Researcher: The target is the bacterial large ribosomal subunit protein uL24: MAGIRKNDQVVVIAGRDKGKIGRVLRVFPGEDRVVVEKVSMVKRHTKPSAKNRQGGIIDKESSIHISNVMLLDPKSSERTRIGSKMADGKKIRVARKSGQAIDAKK
The starting design is a nanobody: QVQLVESGGALVQPGGSLRLSCAASGFTSSIFSMRWYRQAPGKEREWVAGIILQIDSTSYEDSVKGRFTISRDDARNTVYLQMNSLKPEDTAVYYCAAGAPDISRPRGLKDYWGQGTQVTVSS

Predicted starting complex, target first:
């Protein structure tokens, strides 16, 4: 699934977090996975260290496969798949249903 | 079972104000977005405003920016559309829509629609 970028707003379409919305924190393009804010939370055990003296159990986002999210159209708040078109000699992302540019300026 | 009910539509004079309500009931999972659309006689339904509930992100069609404001009451599962400085061009049936998980399938989301409420702006 090409086209998902860091800072996109997405909605989860499958699994335990289906329906949750979050901002994309990281993209792993070679693995087709993303980390989405507050999605796919797991508990991690941390040991006391110089950096974190107390240690403990923390909640952290794990990655999910990119096929399990859809972009939210920044204009209409509707879920959309991502397409592309050429504008002014460069490729831009568009909402496939509306054809509108995902970047609000374009 | 699952319902969206719009209310608050009325006849008002140009320059007047109305507040529409969209009450959601029967949803077993979280609604992720609420959106307002309108349909004037002889025209296609057009998007007016929307809110992404988890992040409280609002957006508006250009012709209503500055005049319409969307807000929410989570305790009542209700979203409002405050419409100020109404114009005859705003005359339409107003519909709300909700995006939510499709509970009948392991994958996918579904849009739910209300029946609409009539807004008429006329002197």
């Amino acid at each position: 699934m090409a086209g998902i970028r860091k800072n996109d707003q997405v909605v989860v379409i499958a699994g335990r977090d289906k329906g949750k919305i979050g901002r994309v924190l990281r993209v792993f393009p070679g693995e087709d996975r993303v980390v989405v804010e507050k999605v796919s939370m797991v508990k991690r055990h941390t040991k006391p260290s110089a950096k974190n003296r107390q240690g403990g159990i923390i909640d952290k986002e794990s990655s999910i496969h990119i096929s399990n999210v859809m972009l939210l159209d920044p204009k209409s708040s509707e879920r959309t798949r991502i397409g592309s078109k050429m504008a002014d000699g460069k490729k831009i992302r568009v909402a496939r249903k509306s054809g509108q540019a995902i970047d609000a300026k374009k | 079972q699952v319902q969206l009910v719009e209310s608050g539509g009325a006849l008002v004079q140009p320059g007047g104000s109305l507040r529409l309500s969209c009450a959601a009931s029967g949803f077993t999972s979280s609604i992720f977005s609420m959106r307002w659309y309108r349909q004037a006689p002889g025209k296609e339904r057009e998007w007016v405003a929307g809110i992404i509930l988890q992040i409280d992100s609002t957006s508006y069609e250009d012709s209503v920016k500055g005049r319409f404001t969307i807000s929410r009451d989570d305790a009542r599962n209700t979203v409002y559309l405050q419409m100020n400085s109404l114009k005859p061009e705003d005359t339409a049936v107003y519909y709300c829509a909700a995006g939510a998980p499709d509970i009948s399938r392991p994958r996918g989301l579904k849009d739910y629609w209300g029946q609409g409420t009539q807004v008429t702006v006329s002197s």
How does it sit on the target?

Modeller: It has no reliably predicted placement. All structures here, and every rise or fall in binding, come from computation and have not been checked by measurement. Numbering is sequential along each chain, not by an antibody scheme. Each mutant is built on the current lead and compared with it.

Researcher: What does S59->W do in the binder's CDR2?

Modeller: Predicted affinity falls. A small hydroxyl side chain becomes a bulky indole, but neither design has a dependable pose, so contacts cannot explain the result.

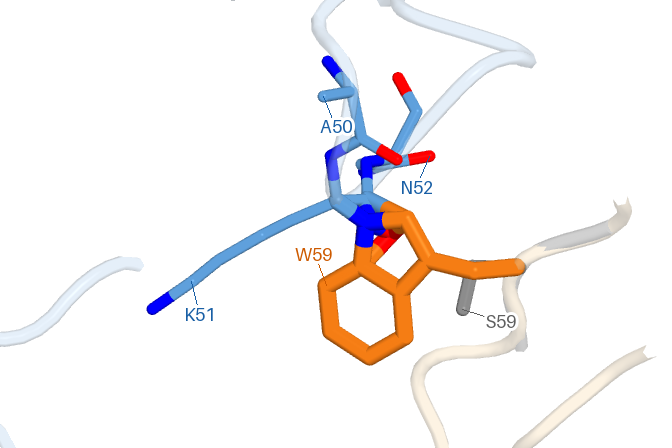
S59->W near target A50, K51 and N52, with the old binder laid onto the new pose; in close-ups the old side chain is gray, the new one orange and target residues blue. These views use one predicted model apiece and draw its polar contacts as dashes; the text follows the consensus of the predictions, so the two can differ.

Researcher: And I52->N + D111->Y?

Modeller: Predicted affinity is lower. CDR2 loses a hydrophobic side chain and CDR3 loses a negative charge. With the placement still uncertain, neither can be singled out.

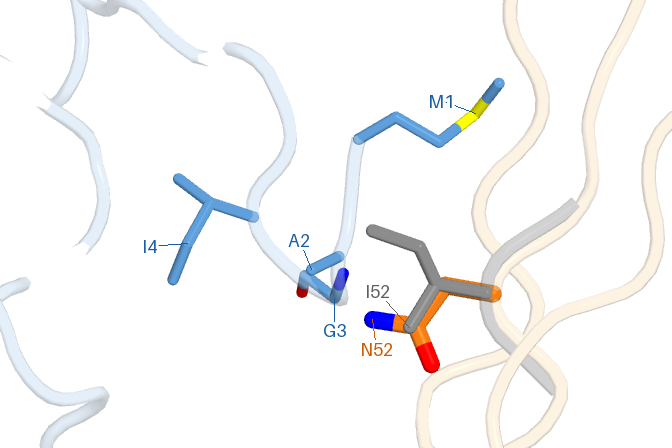
I52->N with target M1, A2, G3 and I4, the old binder laid onto the new pose.

Researcher: What about F32->R + P106->A?

Modeller: This pair lowers predicted affinity, so the start remains the current lead. It trades a CDR1 aromatic ring for a positive charge and removes a rigid proline from CDR3. Again there is no trustworthy pose to interpret.

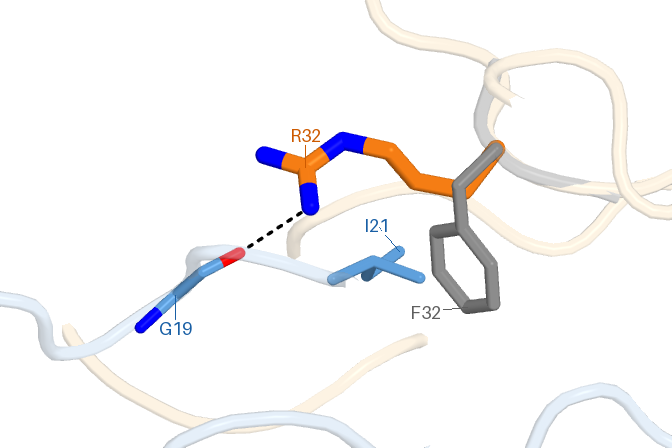
F32->R beside target G19 and I21, the old binder laid onto the new pose.

Researcher: What happens with S57->K in CDR2?

Modeller: Predicted affinity rises, and this mutant becomes the current lead. The binder now takes a defined position, with K57 just brushing P74 in a target loop. Lysine reaches farther than serine, but so light a contact does not by itself explain the gain.

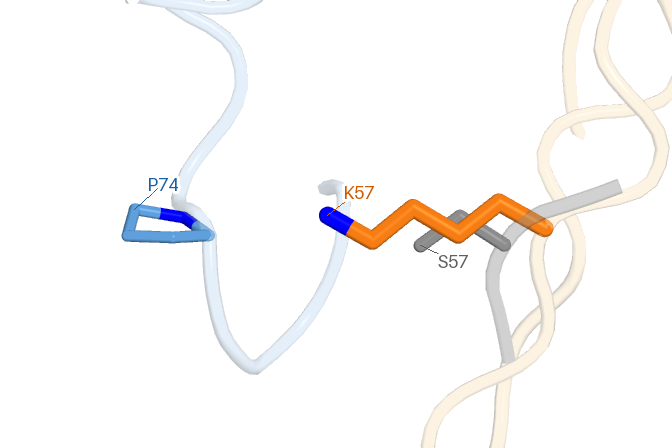
S57->K beside target P74.

Researcher: How does S33->R + P101->T fare?

Modeller: Predicted affinity falls sharply. In the current lead, binder S33 grazes target S77, while binder P101 rests against target K18 and G19. The mutant has no reliable pose. Arginine may be too large for its space, or threonine may lose the proline's packing and its hold on the shape of CDR3.

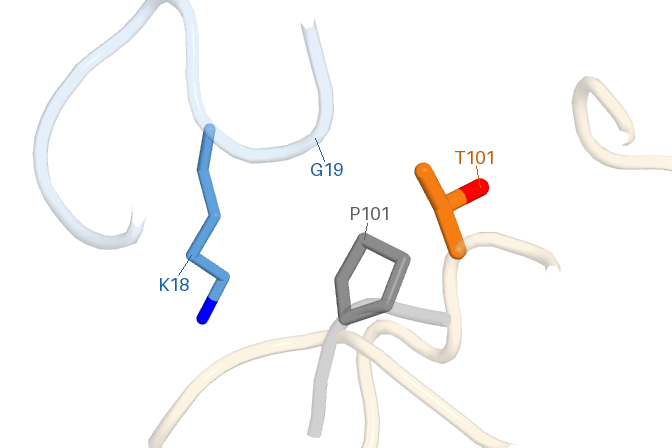
P101->T with target K18 and G19.

Researcher: And I103->Y + K110->Y, both in CDR3?

Modeller: Predicted affinity is lower. Neither side chain at 103 keeps a steady contact with the target, and both at 110 only skim target R79, so the rings add little interface. Elsewhere, binder K57 gains a hydrogen bond to the backbone of target P74, and binder S59 gains one to target S77. These contacts do not account for the decline.

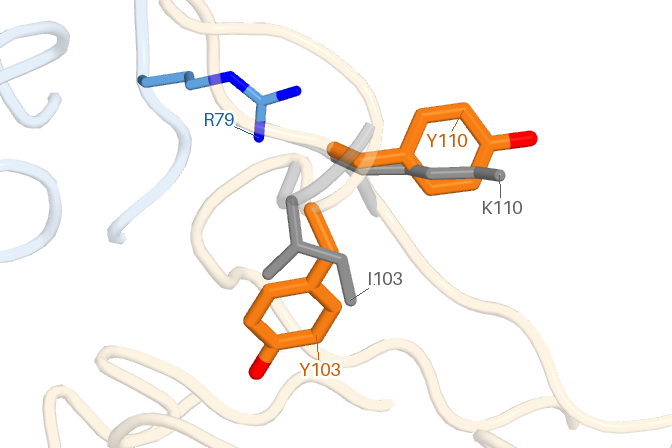
I103->Y + K110->Y with target R79.

Researcher: What does R35->V + P106->Q do?

Modeller: It raises predicted affinity, and both changes are carried forward. Binder R35 lies against target E78, but also close to the positive charge of target R79. Valine makes no lasting target contact, so relief of that repulsion may outweigh the lost packing. At binder position 106, proline and glutamine both lightly touch target I13, A14, G15 and K18. Binder S59 also gains a hydrogen bond to target S77. The pair alone cannot show which change matters.

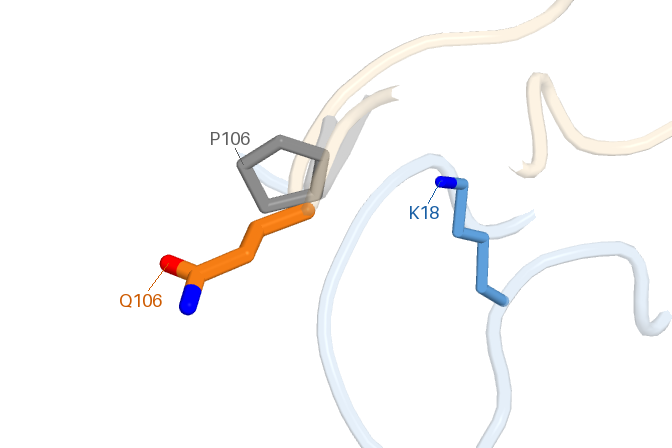
P106->Q beside target K18.

Researcher: What about F32->Q in CDR1?

Modeller: Predicted affinity is far lower. Binder F32 sits against target V11, I21 and R79, and with glutamine the placement becomes uncertain. The valine and isoleucine form a hydrophobic patch on the target's strands, which probably suits a flat aromatic ring much better than a flexible polar amide.

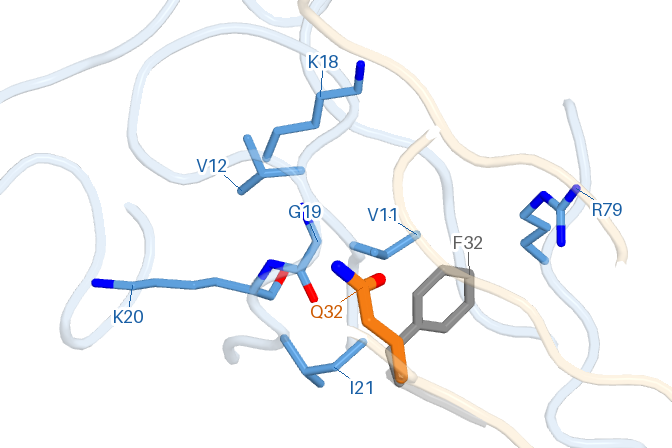
F32->Q laid onto the earlier design's pose, among target residues including V11, I21 and R79.

Researcher: And K110->Y on its own?

Modeller: There is a large fall in predicted affinity. Binder K110 has only a glancing contact with target R79, yet the tyrosine mutant loses its defined pose, so the contacts offer little explanation. Tyrosine here has now accompanied a fall in two backgrounds, perhaps through an effect on the charge or shape of CDR3.

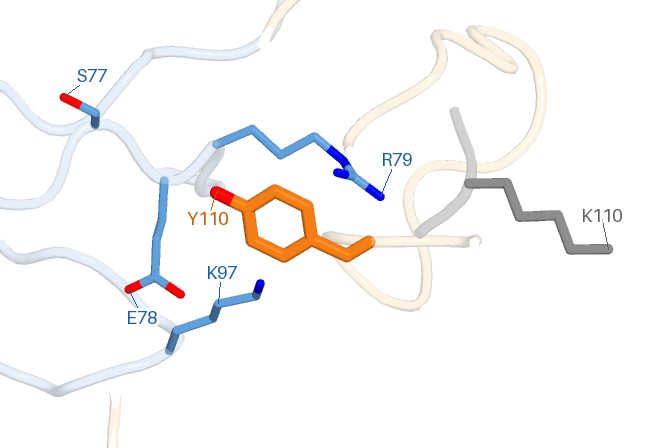
K110->Y laid onto the earlier design's pose, with target S77, E78, R79 and K97.

Researcher: How does F32->Q + P101->Q compare?

Modeller: Predicted affinity is much lower than for the current lead, and no dependable pose remains. The binder gives up both the ring that covers target V11 and I21 and the proline that meets target K18 and G19. Since F32->Q alone causes a large fall, this says little about position 101 separately.

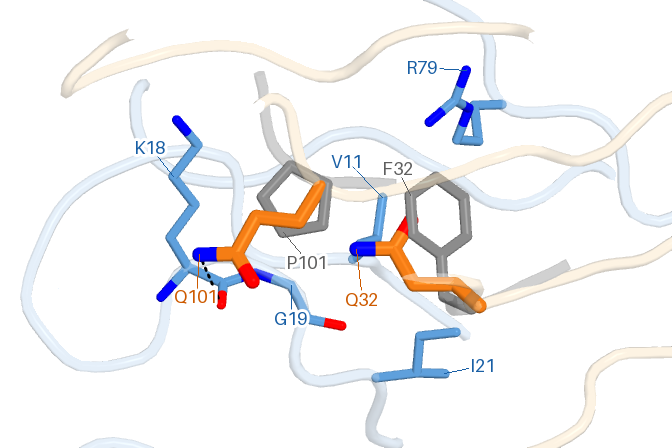
F32->Q + P101->Q with target V11, K18, G19, I21 and R79.

Researcher: What happens with F32->Y + I52->L?

Modeller: Predicted affinity is higher, making this the current lead. Binder Y32 keeps the ring against target V11 and I21 and adds a hydrogen bond to target R79. Tyrosine plausibly suits a hydrophobic patch with a polar edge. Binder L52 meets target I21, L72 and S77, just as isoleucine does. The new bond is an attractive explanation, but leucine may also fit better, and no mutant separates the two.

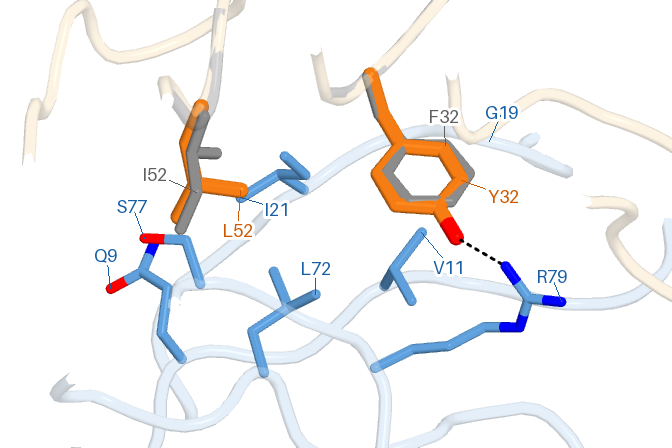
F32->Y + I52->L among target residues including V11, I21, L72, S77 and R79.

Researcher: And Q106->P, putting the proline back?

Modeller: Predicted affinity is about unchanged, and the current lead keeps glutamine. In this background the backbone of binder Q106 hydrogen bonds to target K18, whereas proline only grazes target I13, A14, G15 and K18. That difference seems to matter little, which suggests that R35->V drives the earlier paired gain, although the background now differs.

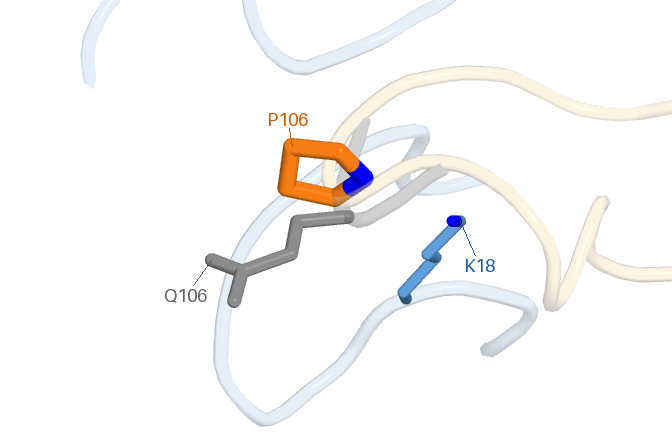
Q106->P beside target K18.

Researcher: What does S59->Y do?

Modeller: Predicted affinity falls steeply. Binder S59 hydrogen bonds to the backbone of target K75 and to target S77, while the mutant cannot be placed reliably. Tyrosine also has a hydroxyl, but carries it much farther out on a bulky ring, probably too far to make those bonds.

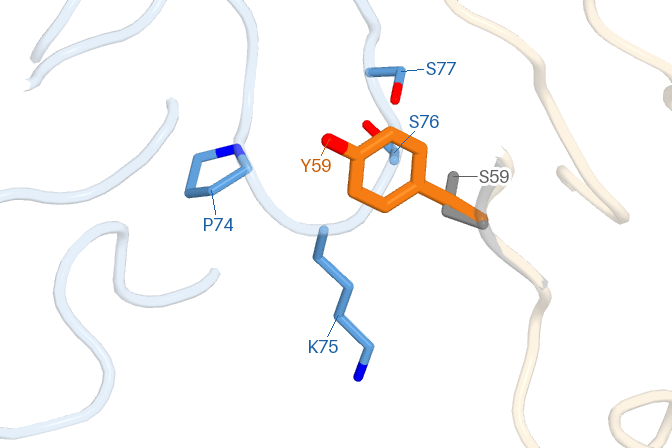
S59->Y laid onto the earlier design's pose, with target P74, K75, S76 and S77.

Researcher: What about Y32->W + S59->G?

Modeller: Predicted affinity is far lower, and the pose becomes uncertain. Tryptophan lacks tyrosine's hydroxyl for target R79 and may be too large for the patch at target V11 and I21. Glycine has no side chain to bond with target K75 and S77. Either change could be responsible, or both.

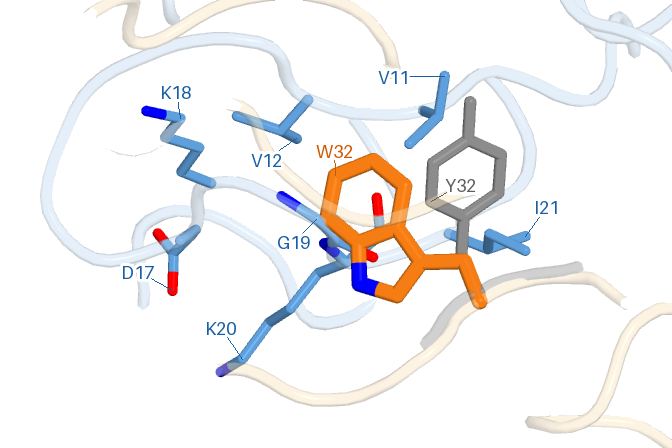
Y32->W laid onto the earlier design's pose, among target residues including V11, K18, G19 and I21.

Researcher: How does G108->Y + D111->Q fare?

Modeller: It lowers predicted affinity greatly. In the current lead, the backbone of binder G108 hydrogen bonds to the backbone of target I13 and to target K18, and binder D111 forms a salt bridge with target R79. The mutant has no settled placement. A large side chain may disturb the close backbone approach that glycine allows, and neutral glutamine cannot form a salt bridge. Their separate costs are unknown.

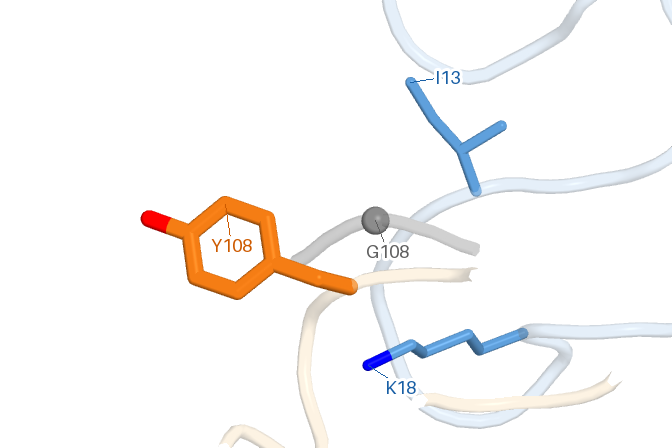
G108->Y laid onto the earlier design's pose, with target I13 and K18.

Researcher: And I55->F + G108->L?

Modeller: Predicted affinity is much lower, though the pose stays defined. Binder I55 rests on target Q9, whereas phenylalanine meets target I21 instead. Binder L108 lies against target I13 and A14 and keeps the bond to target K18, but loses the backbone pairing with I13.

Elsewhere, binder V35 gains packing with target E78, and binder L109 with target K18. However, binder Q54 loses its bond to the backbone of target G19 and its packing with target K20, and binder D102 loses its backbone bond to target K18. The added packing apparently fails to make up for the lost hydrogen bonds, though neither change can be blamed alone.

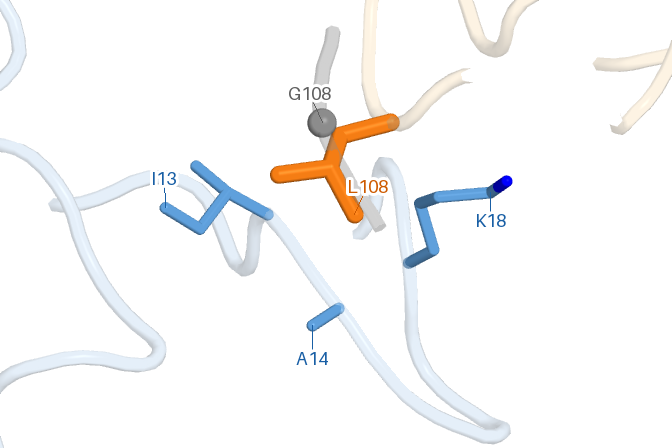
G108->L with target I13, A14 and K18.

Researcher: Which design ranks highest overall?

Modeller: The one carrying F32->Y + R35->V + I52->L + S57->K + P106->Q. Its predicted affinity is far higher than the start's, and its interface is modelled with moderate confidence.
Its sequence is: QVQLVESGGALVQPGGSLRLSCAASGFTSSIYSMVWYRQAPGKEREWVAGILLQIDKTSYEDSVKGRFTISRDDARNTVYLQMNSLKPEDTAVYYCAAGAPDISRQRGLKDYWGQGTQVTVSS

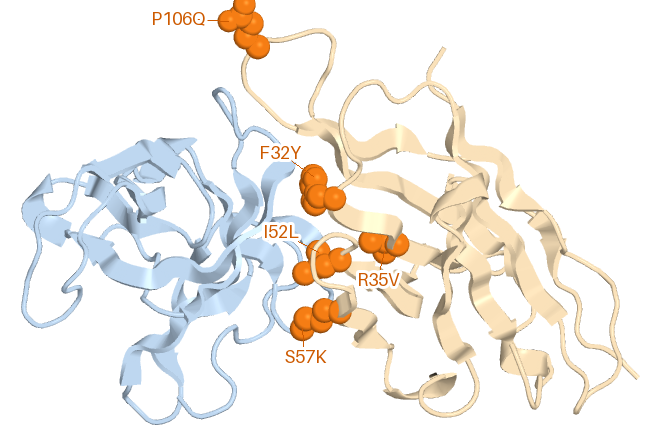
The whole final complex, with the target pale blue, the binder pale orange and side chains that differ from the start as orange spheres.

Researcher: What does this target want from a binder?

Modeller: The predictions favor a hydrophobic centre ringed by hydrogen bonds. Binder Y32, L52 and L109 cover target V11, I13, I21 and L72, with a medium-sized aromatic ring at 32 and aliphatic side chains at the other two. Around target R79, they favor polar or acidic partners, here binder Y32 and D111, and probably a neutral side chain at binder position 35.

Along target P74 to S77, they favor lysine at binder position 57 and a small hydroxyl at 59, with framework residues W47 and Y37 meeting target S76 and E78. Binder Q54 bonds to the backbone of target G19 and I21. In CDR3, P101 rests on target K18 and G19, several backbone groups bond to that lysine, G108 pairs with target I13, and R107 bonds to target S67 and N68. Binder Y37, W47, Q54, R107 and L109 are never varied, so their roles rest on modelled contacts alone. Position 106 accepts either glutamine or proline.

In the binder, the predictions disfavor glutamine at 32, large rings at 59 and tyrosine at 110. They also argue against replacing P101 or D111, or adding bulk at 108, though that evidence comes only from paired changes.